A leucine on one of the target's helices lay against three side chains of the starting binder, with tyrosines and tryptophans nearby. The target was a putative gamma-glutamylcyclotransferase from Methylohalomonas lacus, and the binder a nanobody. All structures and effects on binding given here were predicted by computer, not measured in a laboratory.

Target sequence: MSRYGVFVYGTLLDADLRCEVCGRSVPAAPARLPDYRRYRLRNLPYPGIVAEPGAEVVGQLLDVDARTLAALDRYEDSCYERRLLEVDSEAGRQRAYVYVIPQARRHLIDPRDWDLDRWRRWARRRG

Starting nanobody: QVQLQESGGGLVQPGGSLRLSCAASGTIFRISPMGWYRQAPGKERELVASILAADITYYAESVEGRFTISRDNVKNTLYLQMNSLKPEDTAMYYCRDAKSDSWGQGTQVTVSS

Computed backbone of the complex, before any changes:
Amino acid sequence: MSRYGVFVYGTLLDADLRCEVCGRSVPAAPARLPDYRRYRLRNLPYPGIVAEPGAEVVGQLLDVDARTLAALDRYEDSCYERRLLEVDSEAGRQRAYVYVIPQARRHLIDPRDWDLDRWRRWARRRG
Amino acid sequence: QVQLQESGGGLVQPGGSLRLSCAASGTIFRISPMGWYRQAPGKERELVASILAADITYYAESVEGRFTISRDNVKNTLYLQMNSLKPEDTAMYYCRDAKSDSWGQGTQVTVSS
């Protein structure tokens, strides 16, 4: 059974949102993606990352099966492109899938940093 | 292919209320981020409210406390309840499904005394 790494850095850091998207709880561990920077996206409530030498994105590395990877692909906004990149975790460096803003769509970047704590303050649950 | 159709706009006095609806046809992924956007004449389109998986909602600062986004996954309909309307809320309102990048045709909201 194939297992895949997926690096997340935005709304999927929220465990409840992630669980609903994936259809189950998935293993997650702290991780970092070198040479990328996280930004707000213009007129979107979730962030994007673009290549930026010397920068770093702090996030989490998920361990998923093929069904869960397909569910993530169905969830993600069409503005992202899935790439296979090297990430660092306590377990070492490994390849993981990452949803990034491609060069052709850099016009979507709002130059302000995206902040999870601010997003959680604005985000509301219904229910 | 997802098609979206907004309704519920109209002319209303300041302080009034309207409820917008966005009916979806085709396959809607129930956890897809959906949102309401608005565009006033001569201005750029702006995000008003979004609803994400786990029913997490987001609101622009200008509407927080006055507007409520919701969706009915059985009826495939997205809603925006707009209360305490102000003249600056006058705009064409659009709904969007993020996964398909589909937009509706818009419904006009005019707030005027």
């Amino acid at each position: 059974m194939s297992r895949y790494g997926v690096f997340v850095y935005g709304t999927l850091l929220d465990a409840d949102l992630r669980c609903e998207v994936c259809g189950r709880s998935v293993p997650a561990a702290p991780a970092r993606l070198p040479d990328y920077r996280r930004y707000r996206l213009r007129n979107l409530p979730y962030p994007g990352i673009v290549a930026e030498p010397g920068a770093e994105v702090v996030g989490q590395l998920l361990d998923v099966d093929a069904r869960t990877l397909a569910a993530l692909d169905r969830y993600e906004d069409s503005c992202y492109e899935r790439r296979l990149l090297e990430v660092d975790s306590e377990a070492g460096r490994q390849r993981a899938y990452v949803y990034v803003i491609p060069q052709a769509r850099r016009h979507l970047i709002d130059p302000r940093d995206w902040d999870l704590d601010r997003w959680r303050r604005w985000a509301r649950r219904r229910g | 292919q997802v098609q979206l159709q907004e309704s519920g706009g109209g002319l209303v006095q300041p302080g009034g209320s309207l409820r917008l609806s966005c009916a979806a046809s085709g396959t809607i992924f129930r956890i897809s981020p959906m949102g309401w956007y608005r565009q006033a004449p001569g201005k750029e389109r702006e995000l008003v409210a979004s609803i994400l998986a786990a029913d997490i909602t987001y609101y622009a600062e200008s509407v927080e406390g006055r507007f409520t986004i919701s969706r009915d996954n059985v009826k495939n309909t997205l809603y925006l309840q707009m209360n305490s309307l102000k003249p600056e809320d006058t705009a064409m309102y659009y709904c969007r499904d993020a996964k398909s990048d589909s937009w509706g045709q818009g419904t006009q909201v005019t707030v005027s005394s």

Residues were numbered sequentially along each chain, not by an antibody scheme. Each variant made one edit to the parent, the best binder up to that point.

## Variant 1: position 53

The edit was alanine 53 to arginine, in the binder's CDR2 loop, where the alanine rested on the target's Leu17. Relative to the parent, it made the predicted interaction much weaker. The binder could no longer be placed reliably, and the parent was kept. A long, charged side chain probably did not fit against this nonpolar spot.

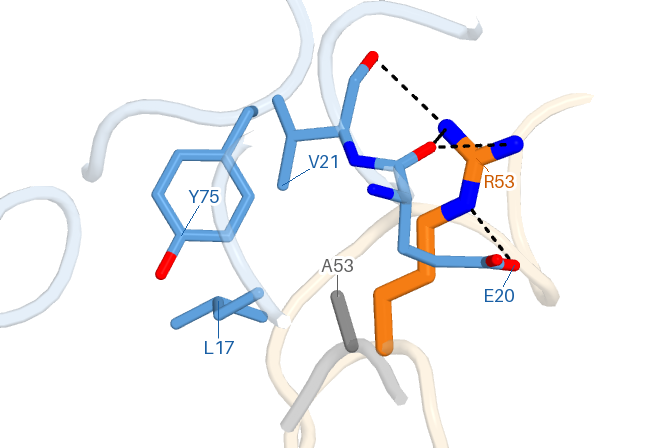
Alanine 53 to arginine near Leu17, Glu20, Val21 and Tyr75, with the old side chain gray, the new one orange and target residues blue. These views use one predicted model apiece and draw its polar contacts as dashes; some don't hold up in repeat predictions, and the text doesn't count them.

## Variant 2: position 54

Alanine 54 to glycine changed a CDR2 residue whose backbone hydrogen-bonded to the target's Glu20. In the prediction, this edit left binding about as it was, and it was not adopted. Glycine only grazed Glu20, and the binder's Ile31 lost the target's Glu20 and Val21, while its Ala53 reached the target's Tyr75. The lost contacts were apparently dispensable or offset.

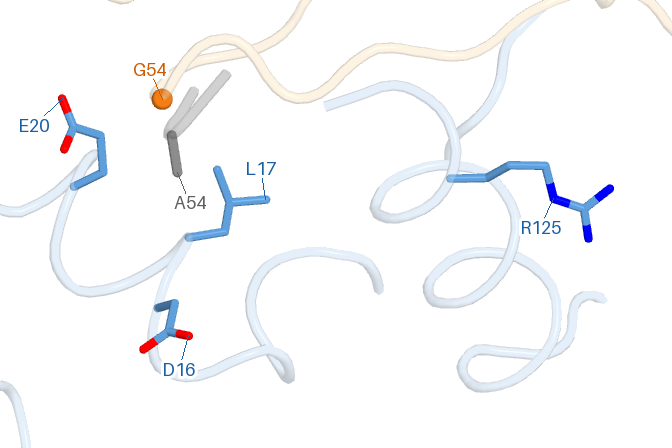
Alanine 54 to glycine, with target Asp16, Leu17, Glu20 and Arg125.

## Variant 3: position 33

Proline 33 to phenylalanine replaced a CDR1 residue lying against the target's Tyr46 and Tyr75. With this edit, the binder was expected to underperform the parent, so proline stayed. The phenylalanine touched the target's Pro45 and Tyr46 but not Tyr75, and the binder's Phe29, Ile31 and Ser50 each lost a contact. The larger ring may have crowded its neighbours out of place.

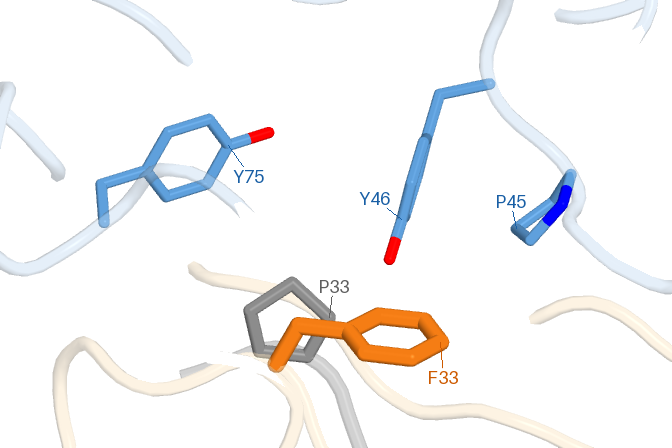
Proline 33 to phenylalanine, with target Pro45, Tyr46 and Tyr75.

## Variant 4: position 59

Tyrosine 59 to serine removed a CDR2 ring that only brushed the target's Arg126. Predicted binding was on par with that of the parent, which was retained. Serine made no lasting target contact, suggesting that the ring had contributed little.

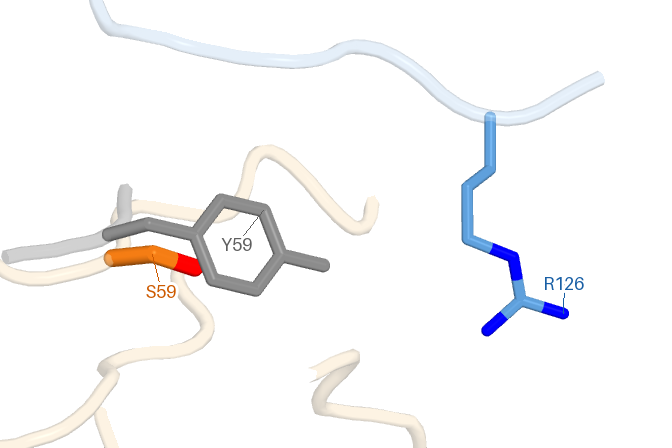
Tyrosine 59 to serine, with target Arg126.

## Variant 5: position 53

Alanine 53 to proline altered the small CDR2 residue on the target's Leu17. The modelled complex suggested that this tightened binding, and the variant became the parent. Proline kept Leu17 and added the target's Glu20, Val21 and Tyr75. In CDR1, the binder's Ile31 gave up Glu20 and Val21, and its Ile28 replaced Phe29 on the target's Arg74. The compact ring probably filled a shallow, largely nonpolar hollow, and may also have stiffened the loop.

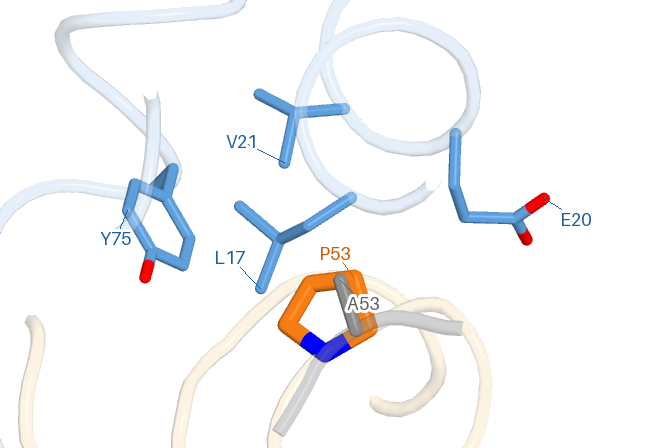
Alanine 53 to proline, with target Leu17, Glu20, Val21 and Tyr75.

## Variant 6: position 53

Proline 53 to asparagine exchanged the ring touching the target's Leu17, Glu20, Val21 and Tyr75 for an amide. The predicted interaction became far weaker than the parent's, and proline was kept. Asparagine held three of those contacts but lost Leu17, while the binder's Ile31 and Pro33 came off the target's Tyr75 and Tyr46, respectively. Taken with the arginine result, this suggested that the hollow suited small nonpolar side chains.

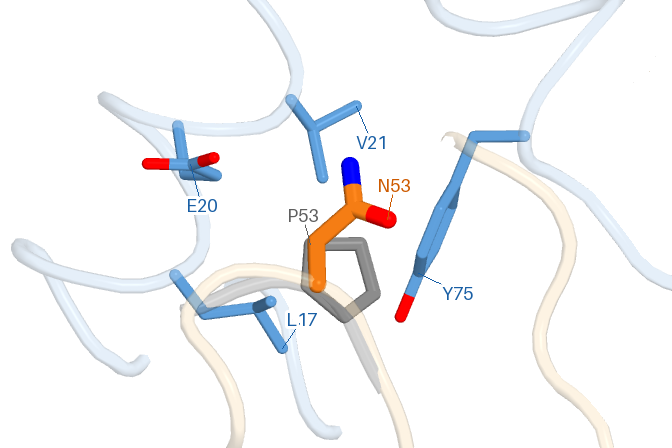
Proline 53 to asparagine, with target Leu17, Glu20, Val21 and Tyr75.

## Variant 7: position 58

Tyrosine 58 to phenylalanine removed the hydroxyl from a CDR2 ring set against the target's Pro45 and Trp122. This edit was predicted to strengthen binding, and it was carried forward in a new parent. Phenylalanine kept both contacts and also reached the target's Trp119 and Ala123. Without a polar tip needing water or a hydrogen-bond partner, the ring could probably settle more closely among these hydrophobic residues.

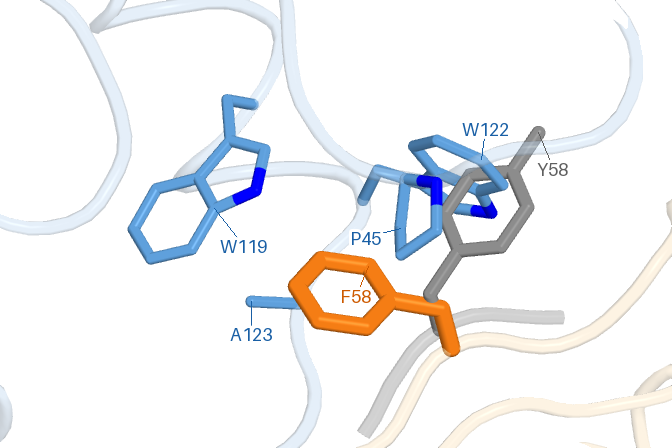
Tyrosine 58 to phenylalanine, with target Pro45, Trp119, Trp122 and Ala123.

## Variant 8: position 58

Phenylalanine 58 to methionine put a flexible chain where the ring had met the target's Pro45, Trp119, Trp122 and Ala123. The binder carrying it was expected to track the parent closely, and phenylalanine remained. Methionine touched the same four residues, so the patch seemed to need nonpolar bulk more than an aromatic ring.

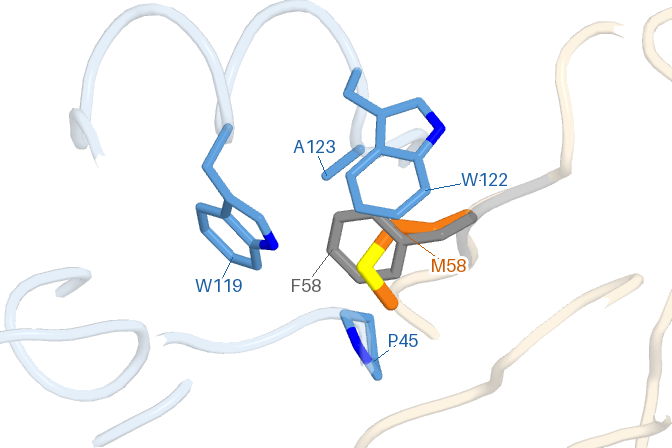
Phenylalanine 58 to methionine, with target Pro45, Trp119, Trp122 and Ala123.

## Variant 9: position 32

Serine 32 to arginine lengthened a CDR1 residue that just skimmed the target's Arg74. Computed binding was level with the parent's, and the edit was dropped. The new arginine also hardly met Arg74, which may explain why the like charges cost nothing evident. The binder's Ile31 lost the target's Arg74 and Tyr75 without a clear penalty.

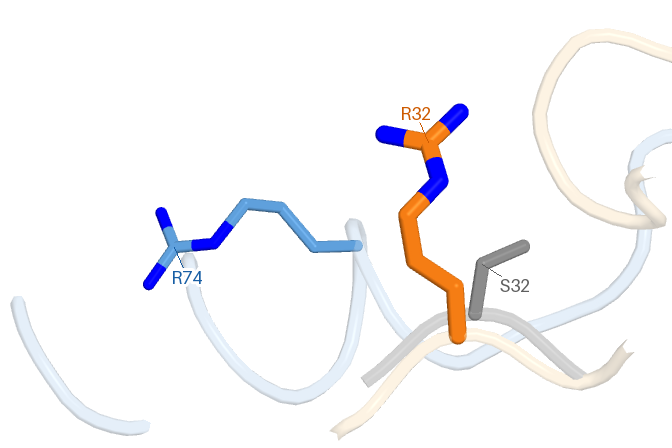
Serine 32 to arginine, with target Arg74.

## Variant 10: position 52

Leucine 52 to tyrosine changed a CDR2 residue seated against the target's Leu17 and Tyr46. The model suggested that this loosened binding greatly, so leucine stayed. Tyrosine added the target's Pro45, Tyr75 and Trp119, but three binder residues lost partners: Pro33 left Tyr46, Ser50 left Pro45 and Phe58 left Trp119. The ring probably gained its contacts by wedging into an already filled space.

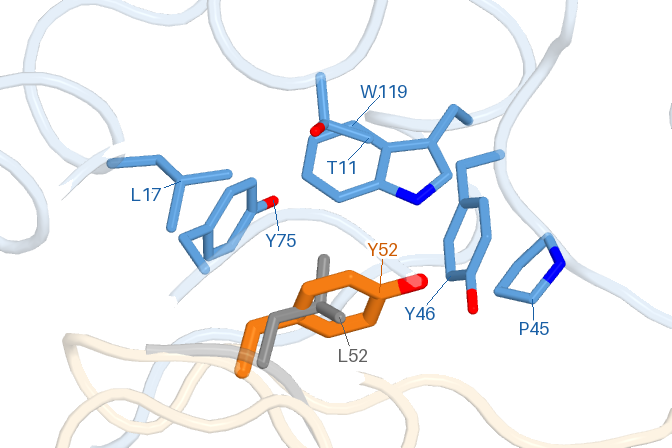
Leucine 52 to tyrosine, with target Thr11, Leu17, Pro45, Tyr46, Tyr75 and Trp119.

## Variant 11: position 59

Tyrosine 59 to glycine removed a side chain that, in this parent, leaned on the target's Arg124 while its backbone hydrogen-bonded to the target's Trp122. The predicted interaction was neither stronger nor weaker, and the parent stood. Glycine lost Arg124 but kept the hydrogen bond, so any contribution from this position probably came through the backbone.

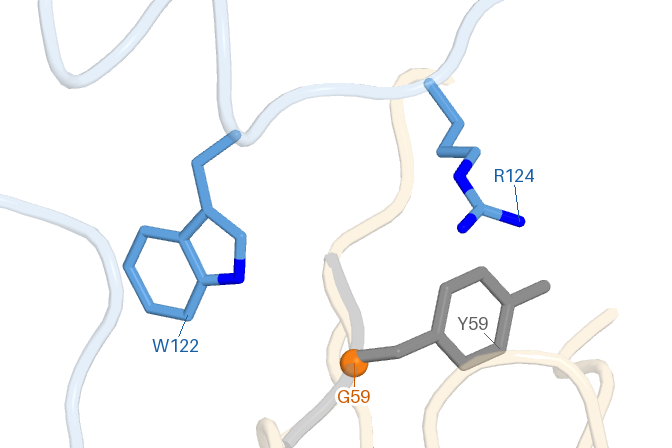
Tyrosine 59 to glycine, with target Trp122 and Arg124.

## Variant 12: position 50

Serine 50 to arginine enlarged a CDR2 residue tucked against the target's Pro45. The edit was predicted to weaken binding severely and was discarded. No dependable bound arrangement emerged, so new contacts could not be assigned. Most likely there was no room for a large, charged side chain against this target loop.

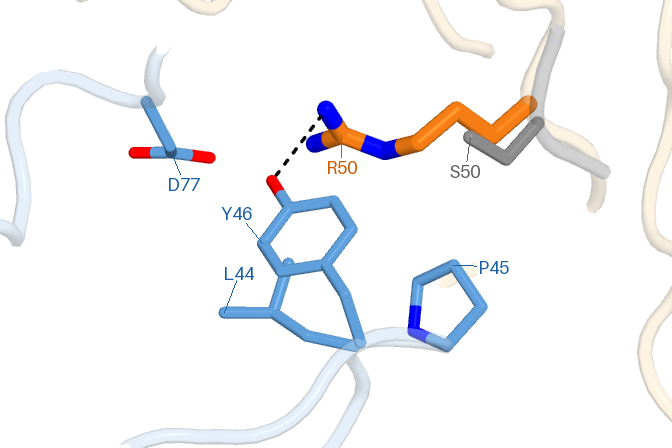
Serine 50 to arginine, with target Leu44, Pro45, Tyr46 and Asp77.

## Variant 13: position 101

Aspartate 101 to asparagine neutralised a CDR3 residue in faint contact with the target's Ser78. With it, the binder was expected to perform much like the parent, which was kept. Asparagine's contact with Ser78 was equally faint, and the charge seemed unimportant at this edge of the interface.

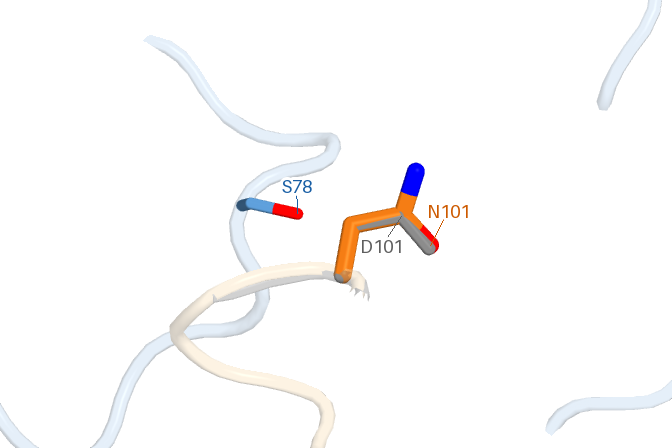
Aspartate 101 to asparagine, with target Ser78.

## Variant 14: position 59

Tyrosine 59 to arginine replaced the ring lying on the target's Arg124, at the residue whose backbone bonded to the target's Trp122. Predicted binding was comparable to the parent's, and tyrosine remained. Arginine preserved both contacts, though it brought a positive charge close to Arg124. Exposure to water may have softened the repulsion.

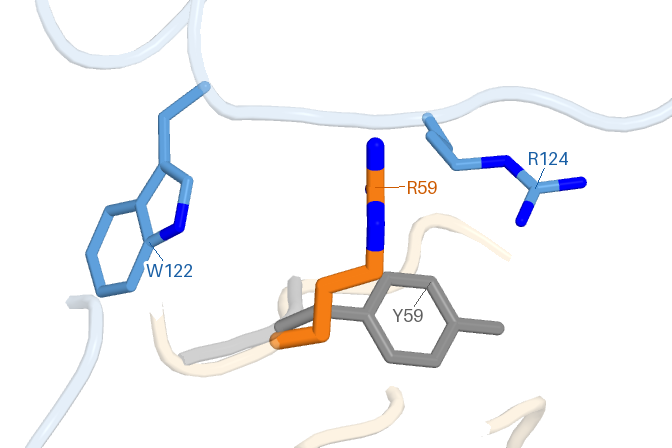
Tyrosine 59 to arginine, with target Trp122 and Arg124.

## Variant 15: position 59

Tyrosine 59 to phenylalanine took only the hydroxyl from the same residue, beside the target's Trp122 and Arg124. The modelled complex indicated no real change in binding, and the edit was not taken up. Both contacts persisted. As with serine, glycine and arginine, the identity of this side chain appeared to matter little.

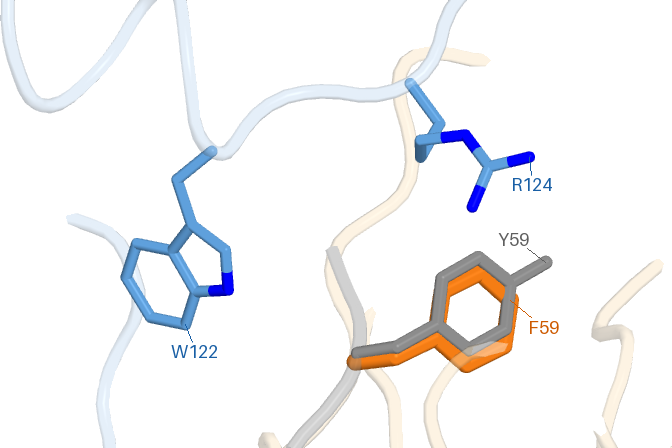
Tyrosine 59 to phenylalanine, with target Trp122 and Arg124.

## Variant 16: position 52

Leucine 52 to phenylalanine placed a nonpolar ring where leucine met the target's Leu17 and Tyr46. This made the predicted interaction much weaker than the parent's, and leucine was retained. The ring added the target's Thr11 and Pro45, but the binder's Pro33, Ala54 and Phe58 lost the target's Tyr46, Glu20 and Trp119, respectively. The resemblance to the tyrosine result pointed to ring bulk, more than the hydroxyl, as the likely problem.

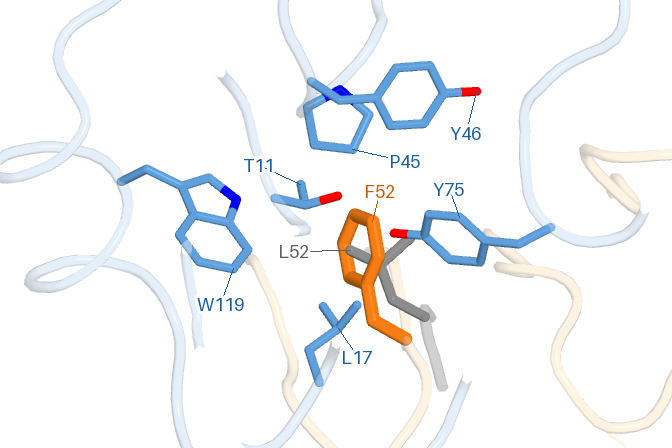
Leucine 52 to phenylalanine, with target Thr11, Leu17, Pro45, Tyr46, Tyr75 and Trp119.

## Variant 17: position 57

Threonine 57 to aspartate added a negative charge to a CDR2 residue joined to the target's Arg124 by a hydrogen bond between backbones. In the prediction, binding stayed much as it was, and the parent was unchanged. Aspartate kept that bond but formed no salt bridge, and the binder's Ile28 slipped off the target's Arg74. The side chain probably counted for little in a link made by the backbone.

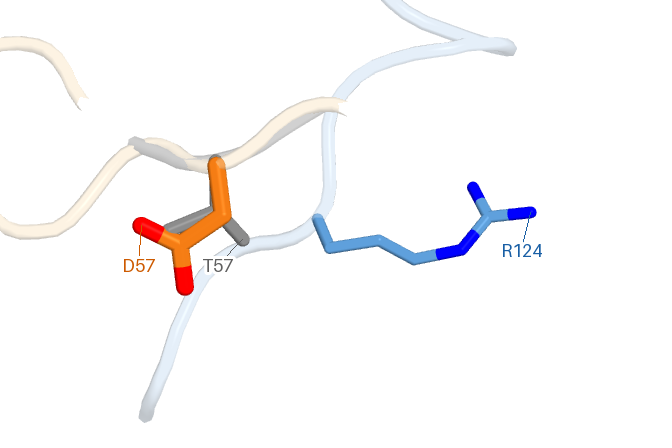
Threonine 57 to aspartate, with target Arg124.

## Variant 18: position 98

Alanine 98 to glycine trimmed a CDR3 residue that touched the target's Asp77 and hydrogen-bonded through its backbone to the target's Ser78. The edited binder was expected to keep pace with the parent, and alanine stayed. Glycine lost Asp77 but preserved the bonds to Ser78, suggesting that the methyl group added little.

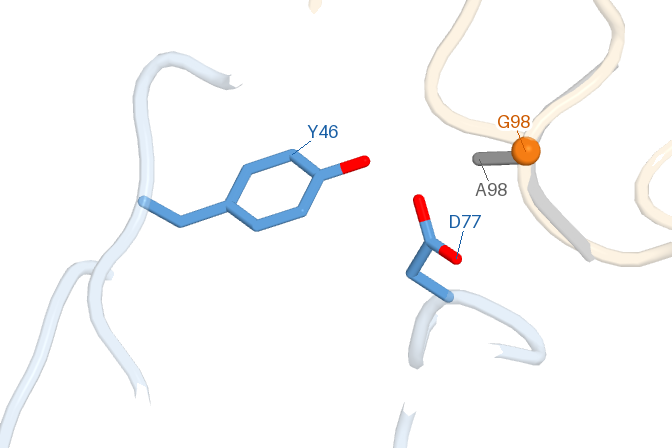
Alanine 98 to glycine, with target Tyr46 and Asp77.

## Variant 19: position 52

Leucine 52 to isoleucine moved the branch point of the side chain touching the target's Leu17 and Tyr46. Predicted binding was on par with the parent's, so leucine was kept. Isoleucine held Leu17 but not Tyr46, and the binder's Ile56 traded the target's Trp119 for Ala123. Being the same size as leucine, it probably avoided the crowding that the rings caused.

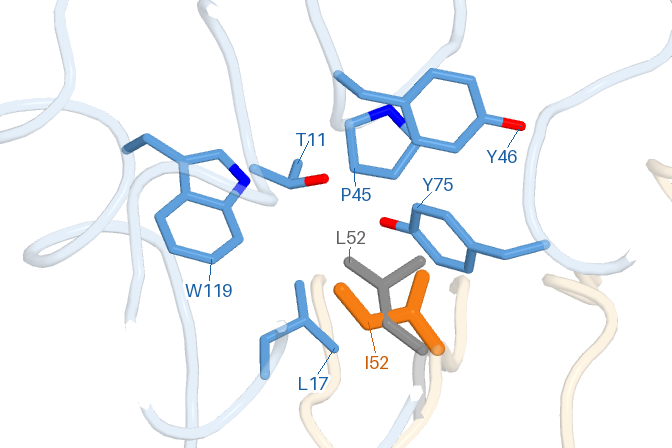
Leucine 52 to isoleucine, with target Thr11, Leu17, Pro45, Tyr46, Tyr75 and Trp119.

## The resulting design

The best design overall was variant 7, which carried alanine 53 to proline and tyrosine 58 to phenylalanine. It was predicted to bind far better than the starting nanobody, with a confidently modelled interface.

Final sequence: QVQLQESGGGLVQPGGSLRLSCAASGTIFRISPMGWYRQAPGKERELVASILPADITFYAESVEGRFTISRDNVKNTLYLQMNSLKPEDTAMYYCRDAKSDSWGQGTQVTVSS

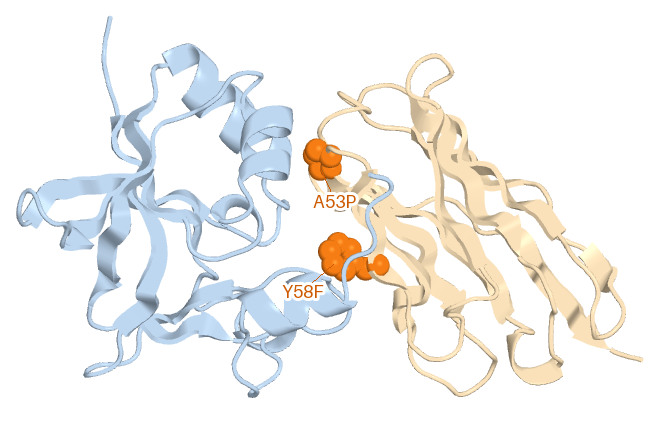
The whole final complex, with the target pale blue, the binder pale orange and the side chains that differ from the start as orange spheres.

## What the predictions favored

The predictions favored a close, nonpolar fit centred on CDR2. Binder position 53 did best with a compact proline against the target's Leu17, Glu20, Val21 and Tyr75. Position 58 suited a hydrophobic side chain without a hydroxyl, either phenylalanine or methionine, against the target's Pro45, Trp119, Trp122 and Ala123. Position 52 took leucine or isoleucine beside the target's Leu17, while the small Ser50 and Pro33 were preferred to the larger replacements tried.

Polar contacts surrounded this core. The backbones of binder residues 57, 59 and 98 bonded to the target's Arg124, Trp122 and Ser78, and the side chains there, like those at 32, 54 and 101, tolerated the edits made without gain. The binder's Arg30, Glu64 and Arg96 formed salt bridges with the target's Glu20, Arg124 and Asp77, and its framework bonded to the target's Asn43, but those binder positions were never varied.

The predictions argued against aromatic rings at binder positions 33 and 52, arginine at 50 and 53, and asparagine at 53. Extra contacts from a bulky residue were not favored when its neighbours lost theirs.